The target is an NTF2-related export protein from a fish of the Percomorphaceae group, and the binder is a nanobody (VHH).

Target sequence: MSDQEKMLVSLAESFVQEYYNQFDNTNRMGLSNLYSFDACLTWEGSPFQGKEAIAGKLVNLPFKRIKHIITKQDFQPTVDGCVLIMVFGQLQIDDERPMPFHQVFMLKFQNGGWACTNDVFRLGLHNIPV

Starting nanobody: DVQLVESGGGLVQPGGSLRLSCAASGFTFSNYAMGWFRQAPGKEREFIGAISGSAGNTFYAISEKGRFTISRDNSKNTLYLQMNSLRPEDTAVYYCAKVKNFLNYNTDNADYWGQGTLVTVSS

This is the structural model for those sequences.
Amino acid sequence: MSDQEKMLVSLAESFVQEYYNQFDNTNRMGLSNLYSFDACLTWEGSPFQGKEAIAGKLVNLPFKRIKHIITKQDFQPTVDGCVLIMVFGQLQIDDERPMPFHQVFMLKFQNGGWACTNDVFRLGLHNIPV
Amino acid sequence: DVQLVESGGGLVQPGGSLRLSCAASGFTFSNYAMGWFRQAPGKEREFIGAISGSAGNTFYAISEKGRFTISRDNSKNTLYLQMNSLRPEDTAVYYCAKVKNFLNYNTDNADYWGQGTLVTVSS
């Protein structure tokens, strides 16, 4: 792996760790600062366009405690210099049983910084009618 | 009110080391990313690196090349910059900042700045 690719993977690892730390432990409203202005979140199939709509969705999630437990993550530098991130893990909400989840992020360098431009979140529930 | 106070600057010989501190108050320190910047005479303020909130993830400008290390002690509300193998071109006023995105190196990413501490690297 080239030095450039190693740098991209390292910053993507740092992004994921910070994202879930802010989400779970500290400042969920501050997550908006990790998204680009025109970012899009798809949460369980519902789209939220722009960092303000995304922040509103995340702040209003109905739980008191949450923990993301990462099982695996993959980092793929793109030909356009972005980083595609796949996170696979378990989600613990309040005192309920952990549920599997998958989340995809795209990181892009814009305006002197890295930010998430695309975010797709799914619970890994396989018994849902198709 | 947010206050950031840098200390630890001074005169040091080339090849020497220095540790800067930034005492923070007026906000929940562990919730926010912090950064270090510097401004050499006649130059624009430049990003050195940043560190995320309680998780402590770091992001450095490529130019620093491992000579500088950012750390924080959330129990003391203090940000640190360890500088090793100092060179005359490291002479600058060093600023700590409270930053929005620890992966962004623009100065407009900073919400608040300290007053700065002068580091002079000279024989």

Residues are numbered sequentially along each chain, not by an antibody scheme. The site combines a helical surface, including target S14, F15, Q17, E18, N21 and N33, with a neighboring stretch of strand and loop from F109 to W114. The nanobody's CDR2 lies against the helix carrying E18, while CDR3 spans both parts and forms backbone hydrogen bonds with target G112 and W114.

All structures and binding effects described here are computed predictions, not experimental results. Each round tests a substitution against the baseline, the best design up to that point.

## Round 1: G53Y

Binder G53, in CDR2, only grazes target E18. With tyrosine in its place, the nanobody is predicted to bind far worse, and the starting design remains the baseline. The variant cannot be placed reliably on the target. A large ring may not fit this close to the helix, or the loop may need glycine's backbone freedom.

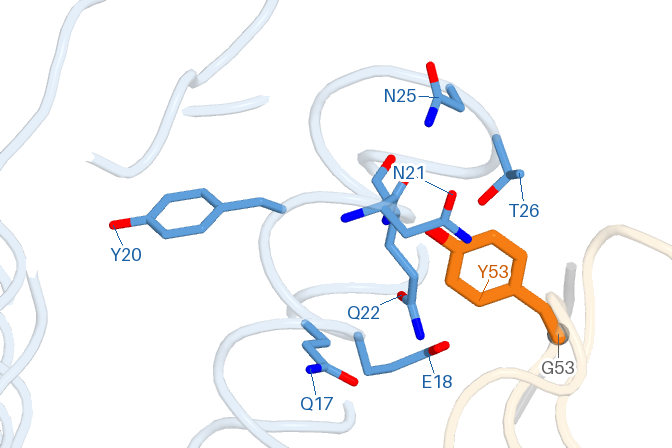
G53Y laid onto the baseline pose near target E18, N21 and Q22, with the old residue in gray, the new side chain in orange and target residues in blue. Here and below, any dashes link polar atoms that lie close in one sampled model; the text counts only contacts that most of the models share.

## Round 2: K100N

In CDR3, binder K100 rests against target N33 and is exchanged for the shorter, neutral asparagine. The predicted effect is strongly negative, so lysine stays. No dependable binding geometry emerges, but the loss could reflect a need for lysine's reach or its charge.

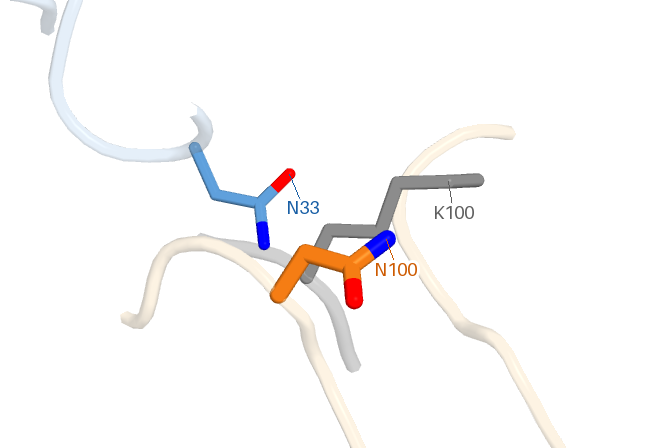
K100N beside target N33.

## Round 3: N106R

Arginine replaces binder N106, a CDR3 residue that hydrogen-bonds to the backbone of target N111 and lies against G112. The substitution is computed to be favorable and enters the baseline.

R106 gives up that hydrogen bond and lies along both N111 and G112, while binder N104 picks up a bond to the N111 backbone. In CDR2, binder A55 loses contact with target N21, and binder N57 no longer packs against Q17. The longer side chain probably helps by covering more of the target loop while a neighbor satisfies its backbone.

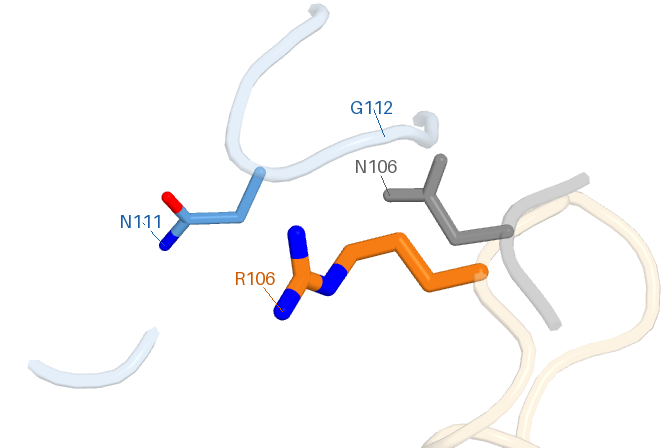
N106R with target N111 and G112.

## Round 4: F102W

Binder F102 in CDR3 sits against the target helix at S14 and E18. Enlarging it to tryptophan gives a design that is predicted to bind better, and the substitution is carried forward with N106R.

W102 keeps those contacts and also reaches target F15 and L34. The broader ring system likely fills more of the space between the helices, burying hydrophobic surface that phenylalanine does not reach.

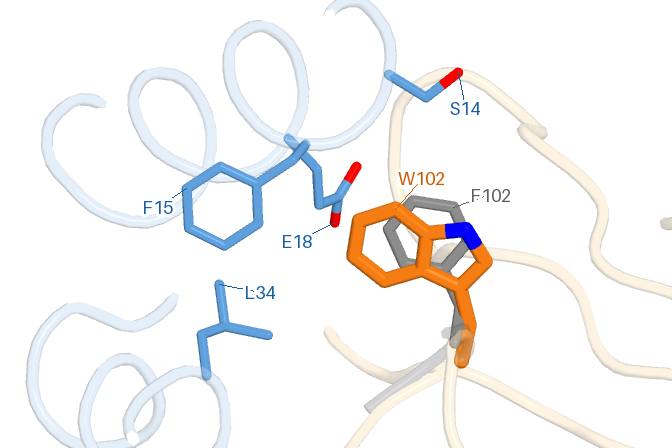
F102W among target S14, F15, E18 and L34.

## Round 5: K100T

Binder K100, still in contact with target N33, now becomes threonine, which is short and branched near the backbone. This is computed to be highly unfavorable, and the baseline is unchanged. As with asparagine, there is no trustworthy model of the complex. Both replacements remove length and positive charge together, so either could be what matters.

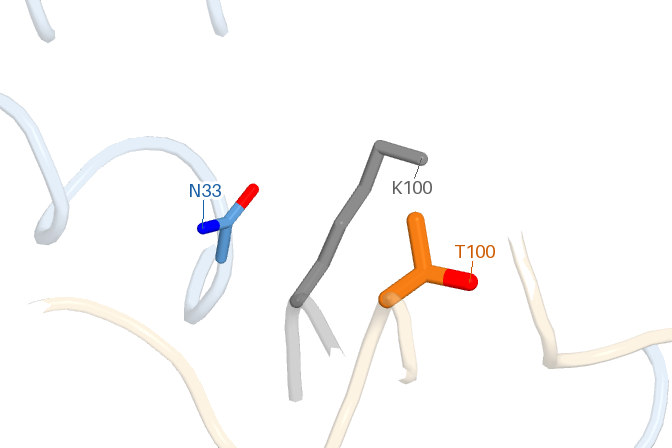
K100T next to target N33.

## Round 6: S54G

In the current baseline, binder S54 of CDR2 hydrogen-bonds to target E18 and N21. Glycine removes its side chain. The variant is predicted to bind much worse and is set aside.

G54 makes only marginal contact with either residue. Losing the hydroxyl's hydrogen bonds is the simplest explanation, and a more flexible loop may add to the cost.

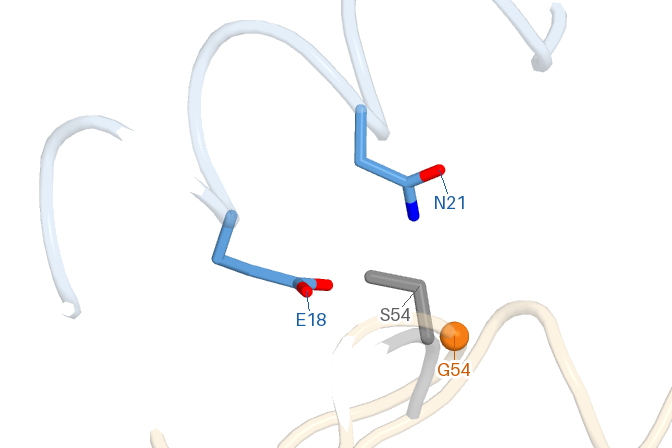
S54G with target E18 and N21.

## Round 7: S54K

The same binder serine, bonded to target E18 and N21, is changed to lysine, putting a positive charge near the glutamate. The predicted effect is large and negative, and S54 is retained.

The variant has no reliable bound arrangement. Read alongside the glycine result, this suggests that the position needs a compact hydrogen-bonding group, for which a long charged chain is a poor substitute.

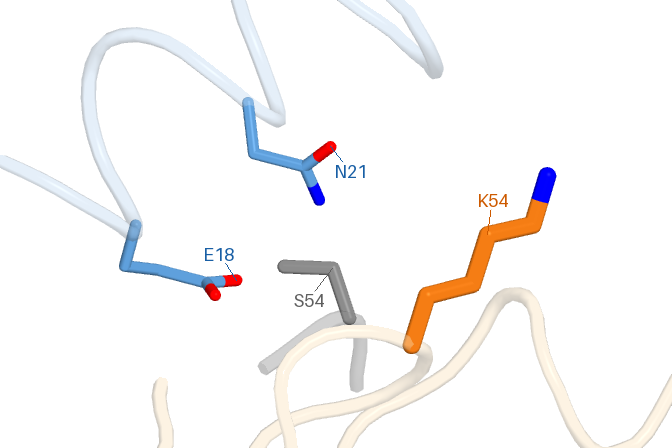
S54K near target E18 and N21.

## Round 8: F59L

Binder F59, in CDR2, leans on target W114. Leucine keeps the position hydrophobic but removes the ring. The nanobody is predicted to bind far worse, so phenylalanine stays. Its placement is too uncertain to assign new contacts, though leucine plausibly lacks the reach and flat aromatic surface to meet the tryptophan.

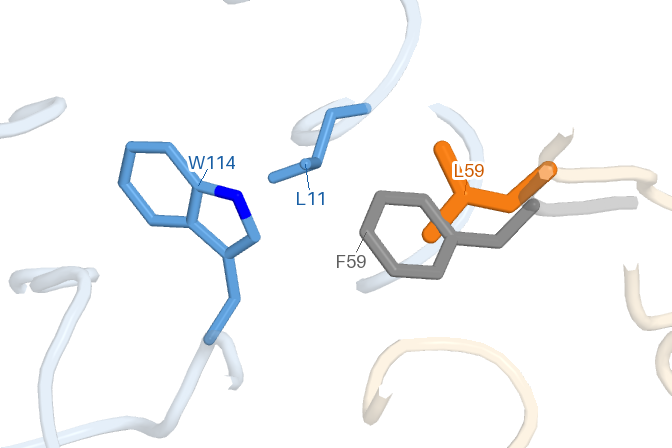
F59L with target L11 and W114.

## Round 9: A55L

Leucine is introduced at binder A55, a CDR2 residue that currently touches target Q17. The predicted effect is positive, and A55L joins F102W and N106R in the baseline.

L55 lies against both Q17 and N21, which are about a helical turn apart. The added packing along the helix appears to outweigh the accompanying loss of a hydrogen bond between binder N57 and target Q17. Even polar residues offer carbon surface that a hydrophobic side chain can cover.

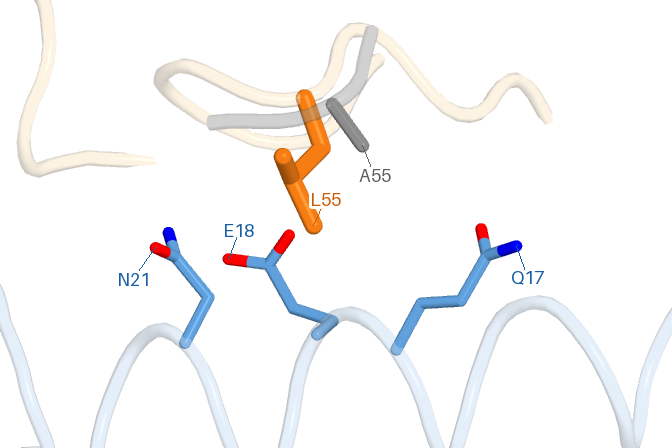
A55L alongside target Q17, E18 and N21.

## Round 10: G53R

Binder G53, with its faint contact to target E18, is replaced by arginine. The substitution is computed to be strongly unfavorable and is not kept.

R53 hydrogen-bonds to target Q22 and T26 and rests against Q22. Binder S54 and the L55 backbone gain hydrogen bonds to target E18, while binder N31 loses contact with T26. These mostly added contacts do not explain the outcome. Since tyrosine also fares badly here, the loop may depend on glycine's small size or backbone conformation.

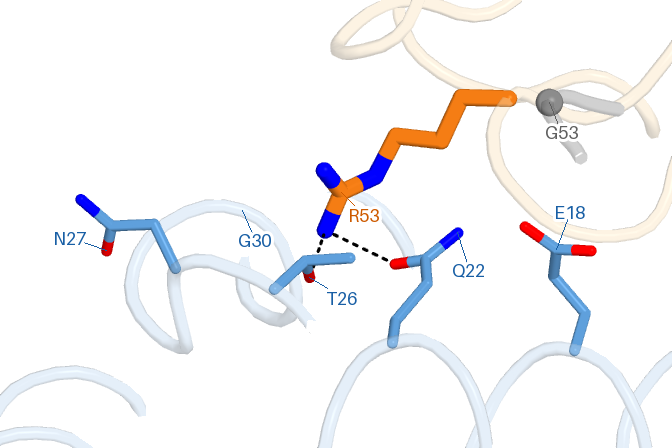
G53R with target E18, Q22, T26, N27 and G30.

## Round 11: N57L

Binder N57 in CDR2 now simply rests on target S14. It is swapped for leucine, which is similar in size but nonpolar. This design is predicted to bind better and becomes the baseline.

L57 also contacts S14, and the new interactions appear elsewhere. The binder S54 backbone bonds to target E18, S54 packs against N21, and the backbone of binder N31 in CDR1 bonds to target N27. Leucine may be easier to bury than an amide with no hydrogen bond to the target, and it may help the nearby loops settle.

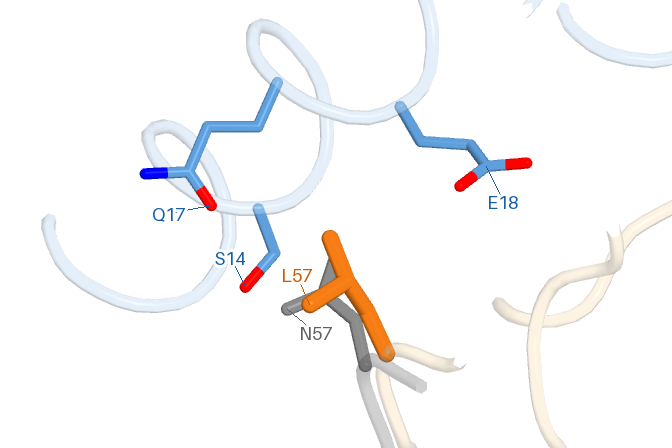
N57L near target S14, Q17 and E18.

## Round 12: N104L

Another asparagine becomes leucine, this time binder N104 in CDR3, which bonds to the backbone of target N111 and lies against G112 and G113. The predicted effect is sharply negative, and N104 remains.

No well-defined complex is obtained. Leucine has no side-chain group that can hydrogen-bond to the loop backbone, which may explain the contrast with position 57, where the asparagine was only packing when it was replaced.

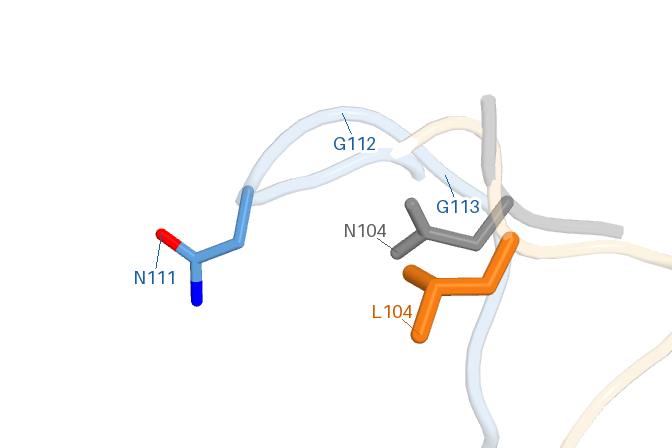
N104L at target N111, G112 and G113.

## Round 13: Y105R

Arginine takes the place of binder Y105, a CDR3 residue that contacts target F109 and G112 and shares a backbone-to-backbone hydrogen bond with G112. Predicted binding is essentially unchanged, and the baseline keeps tyrosine.

R105 preserves the backbone bond and the F109 contact, although neither it nor binder N104 now packs against G112. The position may be tolerant because its hydrogen bond needs no particular side chain and arginine can also lie against an aromatic ring.

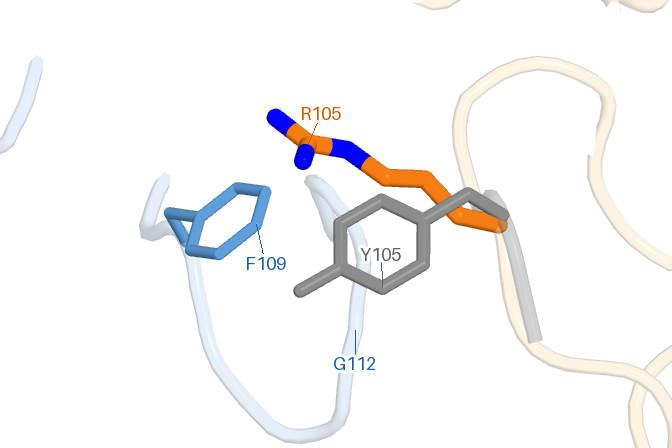
Y105R with target F109 and G112.

## Round 14: R106G

Binder R106, which covers target N111 and G112, is cut back to glycine. The change is computed to be very unfavorable, so arginine stays.

G106 hardly reaches G112. Binder N104 also loses its packing there, and binder F59 loses contact with target W114. With arginine favored over both asparagine and glycine, a long side chain here seems to help seat the wider interface.

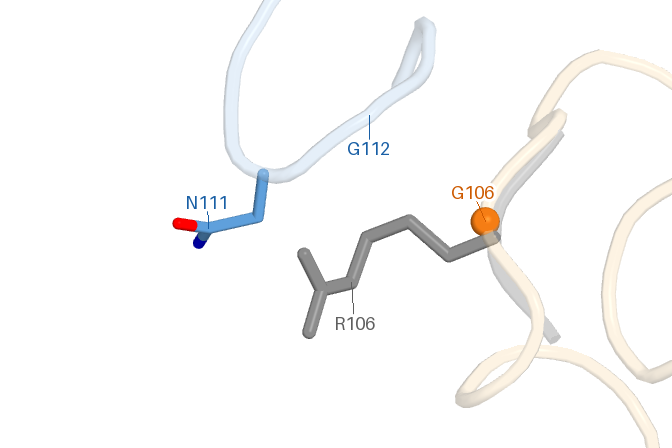
R106G beside target N111 and G112.

## Round 15: L55G

Glycine replaces binder L55, whose side chain meets target Q17 and N21 and whose backbone bonds to E18. The variant is predicted to bind much worse, and leucine is kept. No credible bound structure is available, but leucine's advantage over both alanine and glycine is consistent with a need for side-chain packing on this helix.

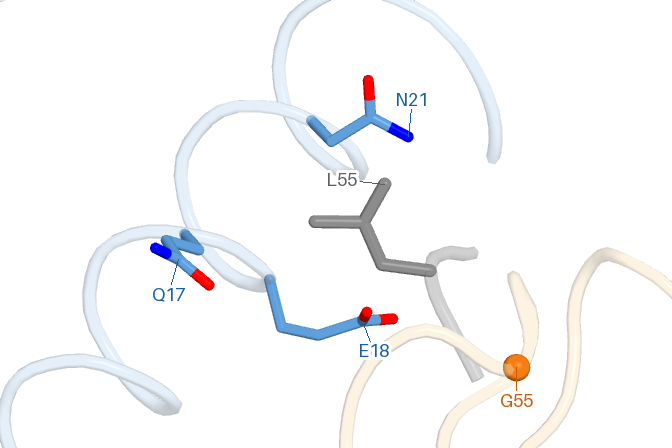
L55G laid onto the baseline pose near target Q17, E18 and N21.

## The resulting design

The best design overall carries A55L+N57L+F102W+N106R. It is predicted to bind far better than the starting nanobody, and its interface is modelled with confidence.

Final nanobody: DVQLVESGGGLVQPGGSLRLSCAASGFTFSNYAMGWFRQAPGKEREFIGAISGSLGLTFYAISEKGRFTISRDNSKNTLYLQMNSLRPEDTAVYYCAKVKNWLNYRTDNADYWGQGTLVTVSS

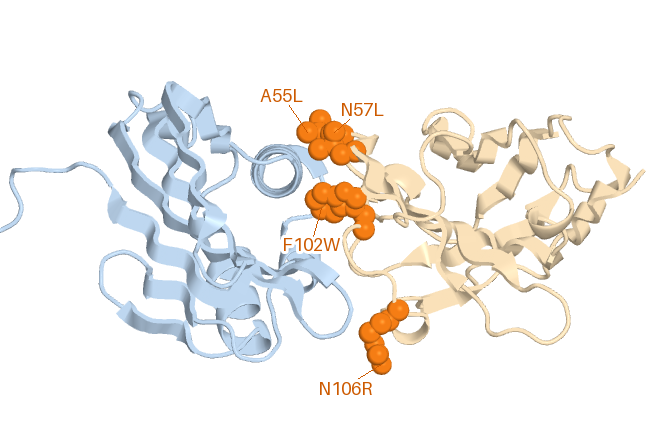
The whole final complex, with the target in pale blue, the binder in pale orange and the side chains of A55L+N57L+F102W+N106R as orange spheres.

On the target's helical surface, the predictions favor hydrophobic packing around a small polar center. Binder W102 provides a large aromatic group that reaches target F15 and L34, while binder L55 and L57 cover target Q17, N21 and S14. Binder S52 and S54 supply hydrogen bonds to target E18 and, for S54, N21. Position 54 does best as serine and position 53 as glycine among the residues tried.

Along the target's strand and loop, the predictions favor an aromatic ring at binder position 59 against target L11 and W114, a hydrogen-bonding side chain at 104 for the N111 backbone, and a long one such as arginine at 106. Binder position 105 accepts tyrosine or arginine. Binder N101 and L103 hydrogen-bond to the target backbone, but like S52 they are untested, so their importance is inferred from contacts alone.

The changes to avoid, according to these predictions, are adding bulk at binder positions 53 or 54, trimming 54, 55 or 106 to glycine, removing the ring at 59, and replacing K100 with a short neutral residue. Added hydrophobic surface is favored where it extends or preserves existing packing, but not where it costs a side-chain hydrogen bond to the target's loop backbone.